# Side-chain replacements in a minibinder for a Flavobacterium lipocalin-like protein

Target, a lipocalin-like domain-containing protein from Flavobacterium: MKSKILLLMLIFILFSCKKRDELGLTNPKKKWVYYDSDNKFDKDSSEFITYLKFDNNGKCVNYFFNGNQYNAYMEWEFTKSDSILKISDNKFLITKIYNDSILMKDLKYNRKVKFLNWNILEK

Starting binder, a helical design of 78 residues: MDEKEKKALELFEEMKEKVLATDDESEQRKAVKEFLEEALKVLNSGDPFKALSIVVAYLKSFDHPVVQRLVKRLPFLQ

Predicted complex (target, then binder):
Amino acid sequence: MKSKILLLMLIFILFSCKKRDELGLTNPKKKWVYYDSDNKFDKDSSEFITYLKFDNNGKCVNYFFNGNQYNAYMEWEFTKSDSILKISDNKFLITKIYNDSILMKDLKYNRKVKFLNWNILEK
Amino acid sequence: MDEKEKKALELFEEMKEKVLATDDESEQRKAVKEFLEEALKVLNSGDPFKALSIVVAYLKSFDHPVVQRLVKRLPFLQ
Repeated sequence: MKSKILLLMLIFILFSCKKRDELGLTNPKKKWVYYDSDNKFDKDSSEFITYLKFDNNGKCVNYFFNGNQYNAYMEWEFTKSDSILKISDNKFLITKIYNDSILMKDLKYNRKVKFLNWNILEK
Repeated sequence: MDEKEKKALELFEEMKEKVLATDDESEQRKAVKEFLEEALKVLNSGDPFKALSIVVAYLKSFDHPVVQRLVKRLPFLQ
């Protein structure tokens, strides 16, 4: 009896504490490319691209374009009150949110940057 | 310079030797790709954006036409 009640409470707590992804970062079909230049992307550089995947548990990881991940998982958190996206030790001020792009300012390097979903970079 | 950055520099010097040892652009691009993959793994200690910045800075410092063409097309930090 007590173990069933504890399990139900744990399930309820997990559902109640699950973070909302207001940025849409955790969509499993999306690969987020860090983009901080005016250089035009082209097909010949695709094998040199890295991207981020985000999960609902506050973890994210870098992948090479071939799908091999780095061995380092990072923590991420978005704080809606100040519009700060934190990825490990980096902070980004979110300025605009679109379905396939997130415009922001890299506060460490004081630069306008964006995450672009890989699907819109293919031409 | 810390131990991870020292290793990344060694990988960069190895990449430069491979690029200079051939006139085959396919082999030169392969050497750059191998450097990127290994150096990003070594440098990714919780700050992948610093790692990208370091790798791009190394590549920008190598005055080679194939490498410079690749650097100009990357979406990474300039």

The site combined aromatic surfaces with polar loops. Binder helix 2 lay against target Phe48, Phe64 and Tyr70, while helix 3 met a largely hydrophobic patch around target Tyr34, Ile87 and Phe92. Helix 4 and the binder's tail followed the aspartate-rich target loop from Asp36 to Asp44.

All structures and binding effects described here were computed, not measured. Each variant was made from and compared with the current lead, the best design up to that point.

## Glycine 46 to leucine

Binder Gly46, in the loop before helix 3, hydrogen-bonded through its backbone to target Ser88. With leucine there, computed binding went down, and the starting design remained the lead. The variant could not be placed reliably on the target; the loop may accommodate leucine's shape poorly.

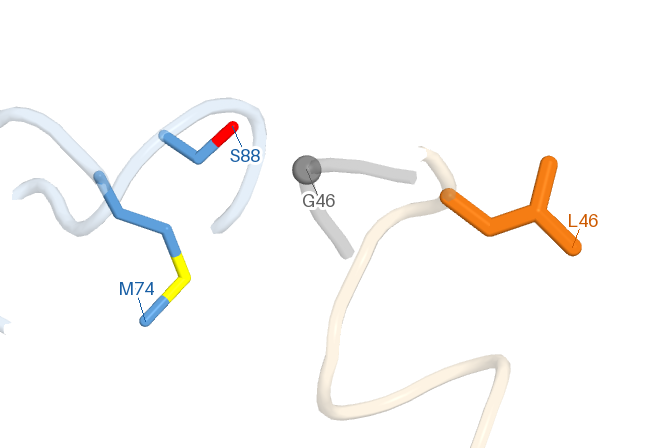
Glycine 46 (gray) to leucine (orange), overlaid on the earlier pose, with target Met74 and Ser88 (blue). In every panel, a dashed line is a polar contact in that particular model; a bond that most other predictions lack is treated as absent in the text.

## Proline 75 to tyrosine

In the binder's tail, Pro75 rested against target Val33, Tyr35 and Ile49 and shared a backbone hydrogen bond with Asp36. The tyrosine variant ranked worse and was dropped. Its binding geometry was uncertain, but proline's compact ring probably both fitted this surface and held the backbone in position.

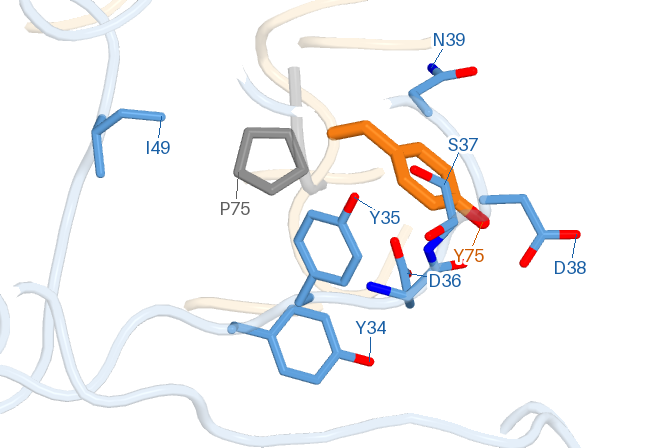
Proline 75 to tyrosine, overlaid on the earlier pose, near target Tyr35, Asp36 and Ile49.

## Phenylalanine 49 to isoleucine and leucine 70 to tyrosine

Binder Phe49, on helix 3, sat against target Tyr34, Ile87, Asn90 and Phe92, while Leu70 on helix 4 touched target Phe48. Predicted binding was weaker after both replacements, and neither was kept. No dependable complex emerged. Isoleucine may have underfilled its patch, or tyrosine may have crowded target Phe48.

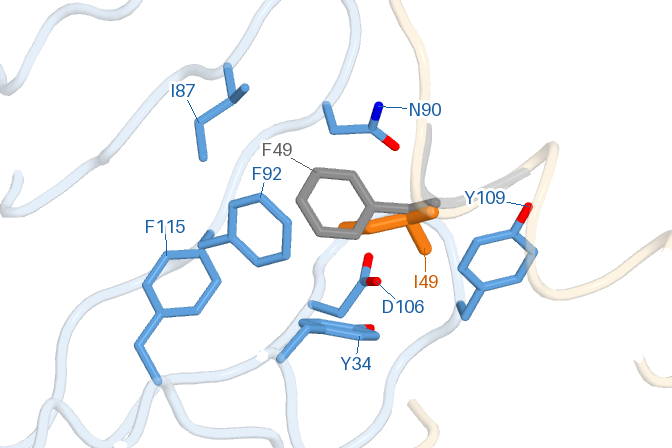
Phenylalanine 49 to isoleucine, overlaid on the earlier pose, among target Tyr34, Ile87 and Phe92.

## Glycine 46 to threonine and arginine 73 to lysine

Binder Gly46 bonded to target Ser88, and Arg73 on helix 4 formed salt bridges with target Asp42 and Asp44. This variant ranked better and became the current lead.

Thr46 preserved the backbone bond, and Lys73 kept only the bridge to Asp42. Binder Pro75 gained a backbone hydrogen bond to target Ser37, while binder Leu36 eased away from target Phe48. A better-seated tail may have helped, but neither replacement could be credited separately.

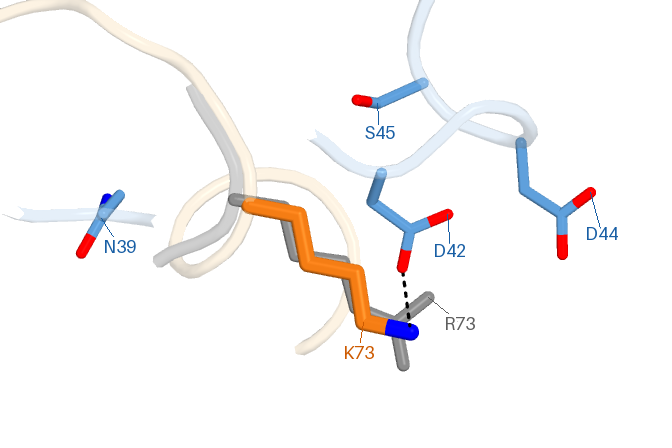
Arginine 73 to lysine, beside target Asp42 and Asp44.

## Lysine 33 to tryptophan and threonine 46 to isoleucine

Lys33 on binder helix 2 lay against target Phe48, and binder Thr46 held the backbone bond to target Ser88. Computed binding fell sharply, so the pair was discarded. With no trustworthy pose, the cause stayed unclear, although a rigid indole might fit badly where a flexible lysine had lain.

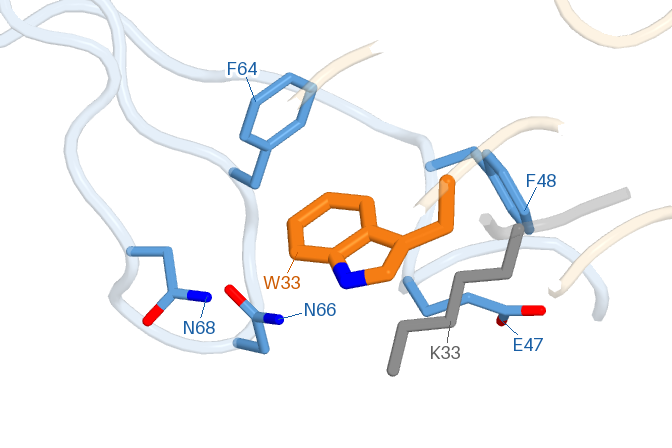
Lysine 33 to tryptophan, near target Glu47, Phe48 and Phe64.

## Leucine 36 to tyrosine and threonine 46 to isoleucine

Leu36 on binder helix 2 only grazed target Phe48 and Phe64; binder Thr46 bonded to target Ser88. The variant ranked about level with the current lead, which stayed in place.

Tyr36 packed against target Phe48 and Thr50 and hydrogen-bonded to the Phe48 backbone, whereas Ile46 made no lasting contact. Gains and losses, here and elsewhere, may have cancelled. Isoleucine's acceptability in this pairing pointed toward tryptophan as the previous variant's problem.

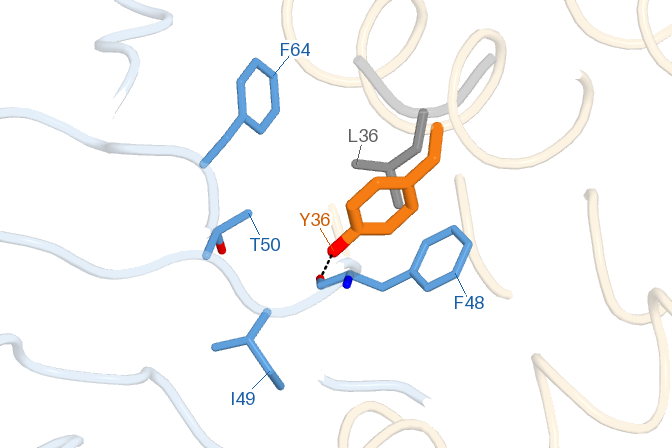
Leucine 36 to tyrosine, with target Phe48, Thr50 and Phe64.

## Glutamate 37 to aspartate and phenylalanine 49 to methionine

Glu37 on binder helix 2 touched target Phe64, and binder Phe49 occupied the hydrophobic patch. Predicted binding was far weaker, and the lead was unchanged. The variant had no well-defined placement. Shorter reach at 37 or the missing aromatic ring at 49 could have cost packing.

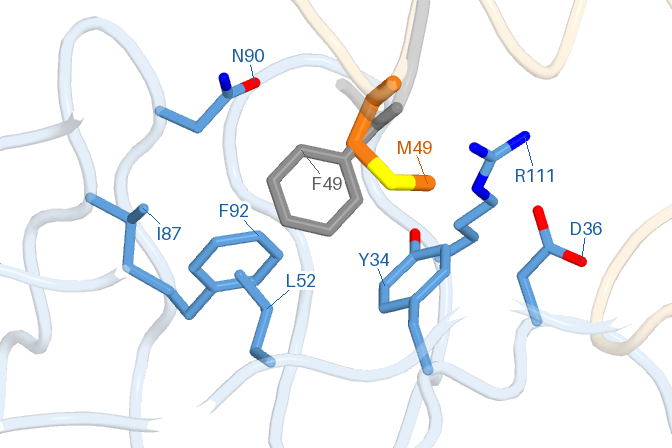
Phenylalanine 49 to methionine, overlaid on the earlier pose, among target Tyr34, Ile87 and Phe92.

## Aspartate 47 to glutamine and leucine 77 to lysine

Binder loop residue Asp47 hydrogen-bonded to target Asn90 and formed a salt bridge with Lys108. In the tail, Leu77 packed against target Asp36 and bonded to it through its backbone. Replacing both left computed binding essentially unchanged, and neither was adopted.

Gln47 switched to a hydrogen bond with target Asp89, while Lys77 retained the backbone bond and also touched target Ser37. These loop positions seemed able to trade one contact for another.

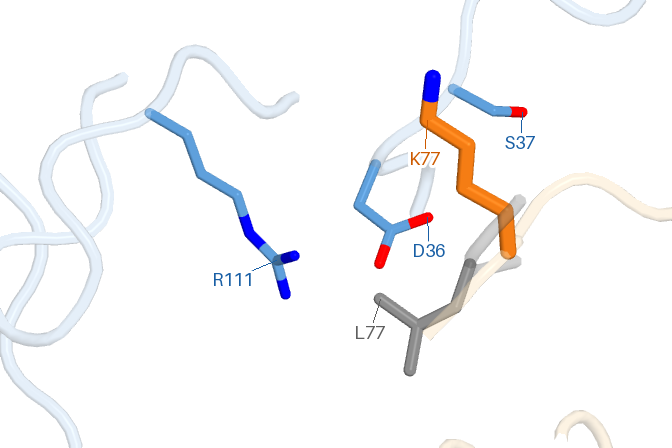
Leucine 77 to lysine, beside target Asp36, Ser37 and Arg111.

## Phenylalanine 49 to serine

In the current lead, binder Phe49 contacted target Tyr34, Leu52, Ile87, Asn90 and Phe92. Serine ranked worse and was set aside. The complex could not be modelled with confidence, but so small and polar a side chain would probably leave the patch uncovered.

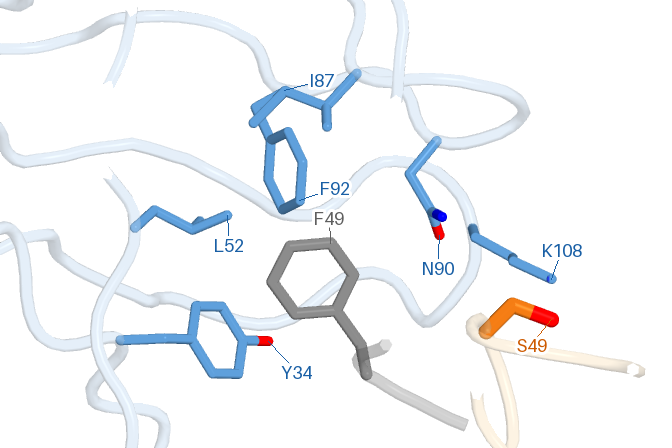
Phenylalanine 49 to serine, overlaid on the earlier pose, facing target Tyr34, Leu52 and Phe92.

## Threonine 46 to aspartate and lysine 73 to leucine

Binder Thr46 bonded to target Ser88, and binder Lys73 paired with target Asp42. Computed binding went down steeply, and both replacements were rejected. No reliable structure was available to show why. Leucine cannot form the salt bridge, and aspartate may have been unfavorable beside binder Asp47.

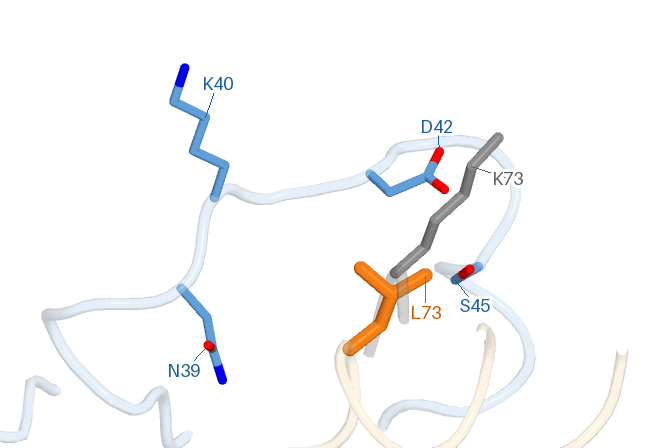
Lysine 73 to leucine, near target Asn39 and Asp42.

## Lysine 41 to glutamate

Lys41 on binder helix 2 leaned against target Phe64. Glutamate gave weaker predicted binding, so lysine stayed. Glu41 still touched the same ring, and the contacts did not explain the decline. Added negative charge may have suited this aspartate-rich site poorly.

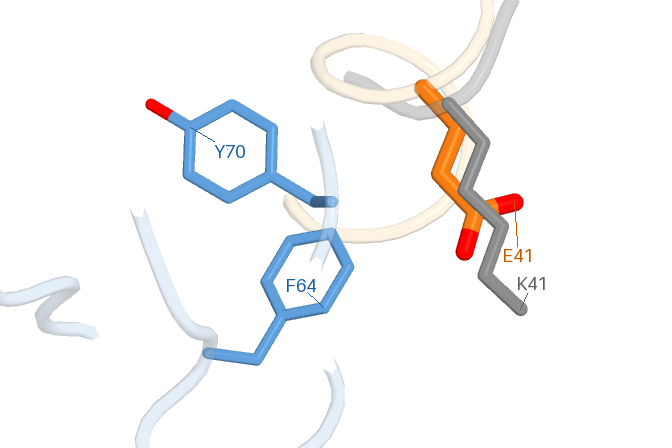
Lysine 41 to glutamate, with target Phe64 and Tyr70.

## Serine 53 to arginine

Ser53 on binder helix 3 had no persistent contact with the target. With arginine, computed binding went up, making this variant the current lead.

Arg53 formed salt bridges with target Asp36 and Asp106, hydrogen-bonded to Tyr34 and packed against Tyr109. Reaching these partners apparently outweighed both the nearby positive charge of target Arg111 and the loss of binder Leu77's backbone bond to target Asp36.

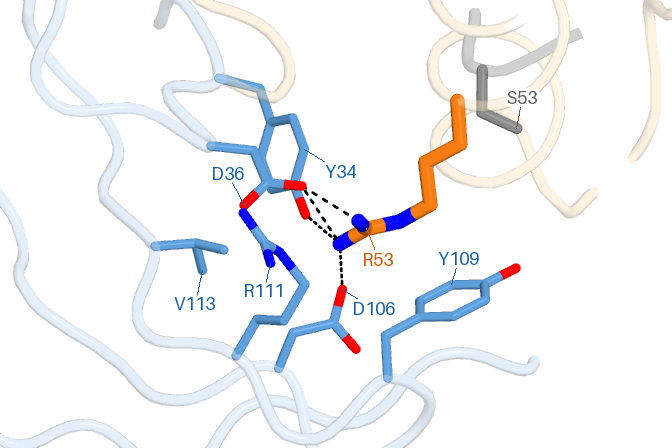
Serine 53 to arginine, among target Tyr34, Asp36, Asp106, Tyr109 and Arg111.

## Leucine 40 to glycine

Leu40 on binder helix 2 packed against target Phe64 and Tyr70. The glycine variant ranked worse and was not retained. Gly40 scarcely reached Tyr70, and binder Lys41 lost contact with target Phe64. Lost hydrophobic packing was the likely cause, perhaps compounded by glycine's tendency to loosen helices.

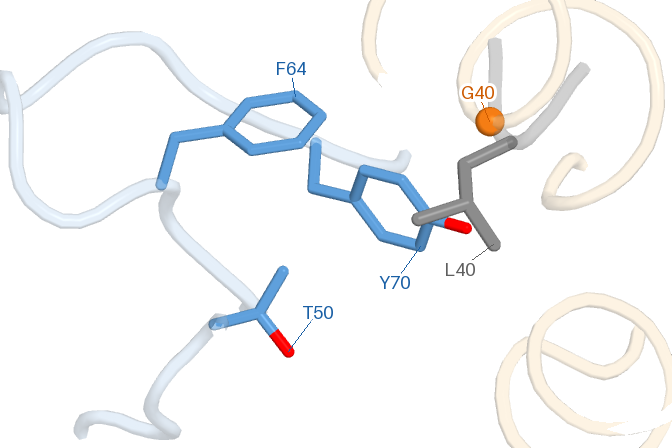
Leucine 40 to glycine, opposite target Phe64 and Tyr70.

## Leucine 52 to phenylalanine

The binder's Leu52, on helix 3, only brushed target Tyr34 and Thr50. Predicted binding weakened with phenylalanine, and leucine was kept. The ring did pack against Thr50, so the contacts offered no clear explanation; its bulk may have introduced strain.

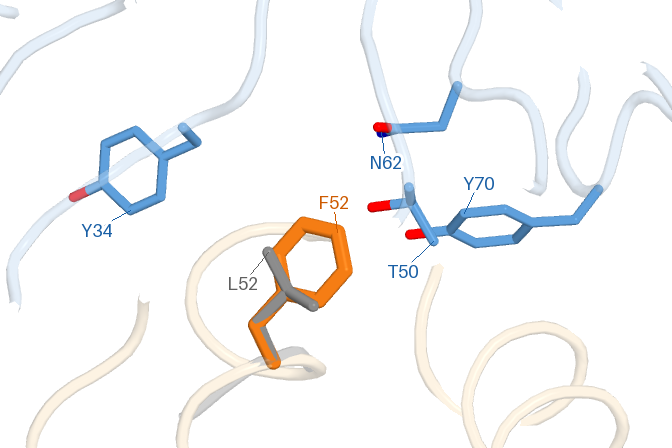
Leucine 52 to phenylalanine, near target Tyr34 and Thr50.

## Lysine 41 to glutamate and phenylalanine 49 to leucine

Binder Lys41 touched target Phe64, while binder Phe49 spanned the hydrophobic patch as far as target Phe115. This combination ranked far worse and was abandoned.

Glu41 made no stable contact. Leu49 kept target Tyr34, Asn90 and Phe92 but lost target Leu52, Ile87 and Phe115. Glutamate alone had cost less in an earlier lead, suggesting that incomplete filling of the patch added to the penalty.

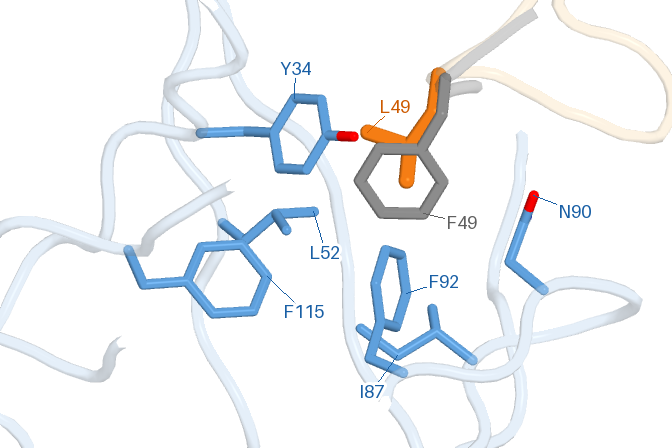
Phenylalanine 49 to leucine, among target Tyr34, Leu52, Ile87 and Phe115.

## Asparagine 44 to serine and serine 45 to glycine

At the end of binder helix 2, Asn44 hydrogen-bonded to the backbone of target Tyr70 and touched Asn71, which binder Ser45 met only lightly. Predicted binding was stronger, and both replacements entered the current lead.

Ser44 packed against Tyr70, Gly45 made a backbone hydrogen bond to Asn71, and binder Pro48 gained contact with target Asn62. The smaller residues may together have let the turn settle more comfortably.

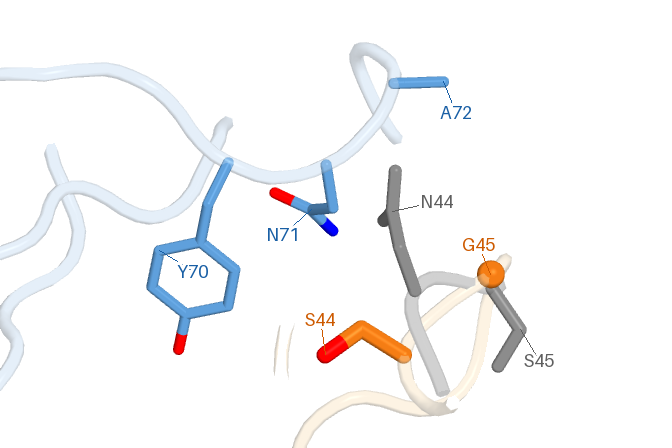
Asparagine 44 to serine and serine 45 to glycine, beside target Tyr70 and Asn71.

## Threonine 46 to glycine and phenylalanine 76 to tryptophan

Binder Thr46 and the tail residue Phe76 made backbone hydrogen bonds to target Ser88 and Ser37, respectively. Computed binding rose, and the variant took over as the current lead.

Trp76 packed against target Tyr34, Ile49 and Thr50 and hydrogen-bonded to the Tyr34 backbone, while Gly46 had no steady partner. Elsewhere, binder Lys33 gained a salt bridge to target Glu47, but binder Gly45 and Arg53 lost their bonds to target Asn71 and Tyr34. The indole, with its broad face and NH donor, plausibly drove the gain, though it was not tested alone.

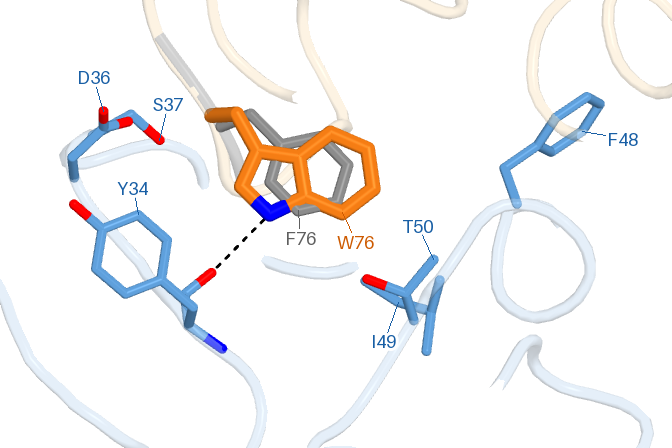
Phenylalanine 76 to tryptophan, with target Tyr34, Ile49 and Thr50.

## Phenylalanine 49 to methionine

Binder Phe49 still lay against target Tyr34, Leu52, Ile87, Asn90 and Phe92. Methionine, now the sole replacement, made predicted binding far weaker and was not kept. Only the Tyr34 contact survived, suggesting that the patch needed the ring's shape as well as its hydrophobicity.

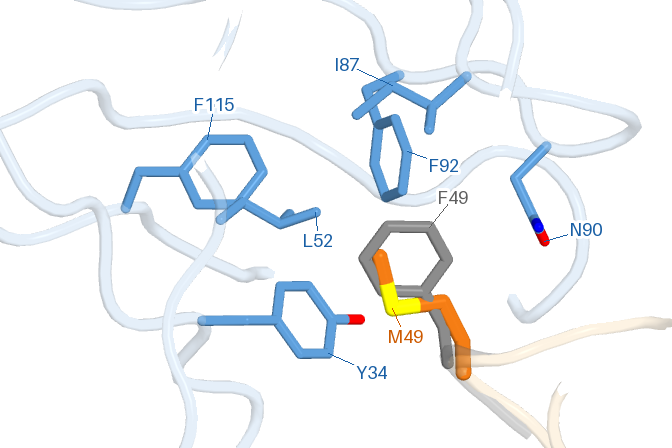
Phenylalanine 49 to methionine, facing target Tyr34, Ile87 and Phe92.

## Arginine 53 to tyrosine and leucine 70 to valine

Binder Arg53 now rested against target Tyr109 and Arg111, and binder Leu70 against target Phe48. The variant ranked worse, leaving the lead unchanged. Tyr53 found no lasting partner, Val70 still touched Phe48, and binder Lys33 lost its salt bridge. Losing arginine's contacts was a plausible cause, although valine could also have contributed.

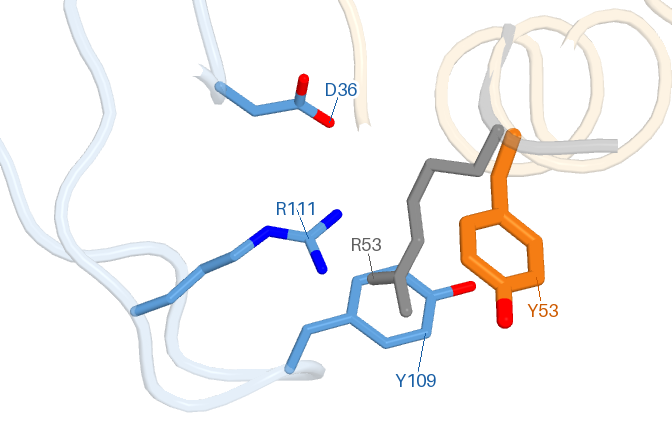
Arginine 53 to tyrosine, near target Asp36, Tyr109 and Arg111.

## The final design and the target's preferences

The best design overall: MDEKEKKALELFEEMKEKVLATDDESEQRKAVKEFLEEALKVLSGGDPFKALRIVVAYLKSFDHPVVQRLVKKLPWLQ

It ranked far better than the start, and its interface was predicted with confidence. It carried asparagine 44 to serine, serine 45 to glycine, serine 53 to arginine, arginine 73 to lysine and phenylalanine 76 to tryptophan. Position 46 had returned to glycine.

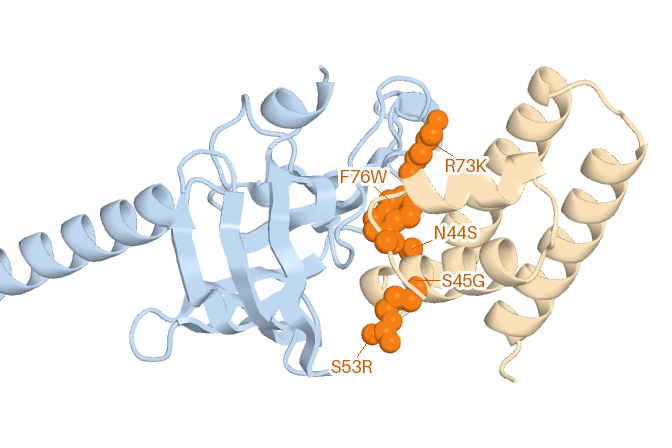
The final complex, with the target pale blue, the binder pale orange and side chains differing from the start as orange spheres.

The predictions most consistently favored phenylalanine at binder position 49, covering the patch around target Tyr34, Ile87 and Phe92. They also favored leucine at 40 against target Phe64 and Tyr70, proline at 75 beside the target's Asp36 loop, and a long cationic arginine at 53. With support only from paired replacements, they favored tryptophan at 76 for packing and hydrogen bonding, small residues at 44 and 45, and lysine at 73 opposite target Asp42.

The changes to avoid, by the same predictions, were removing the ring at 49, stripping the side chain from 40, reversing the charge at 41, and introducing leucine at 46, phenylalanine at 52, tyrosine at 75 or, less certainly, tryptophan at 33. Larger side chains appeared to help only where their shape and polar groups matched the target surface within reach.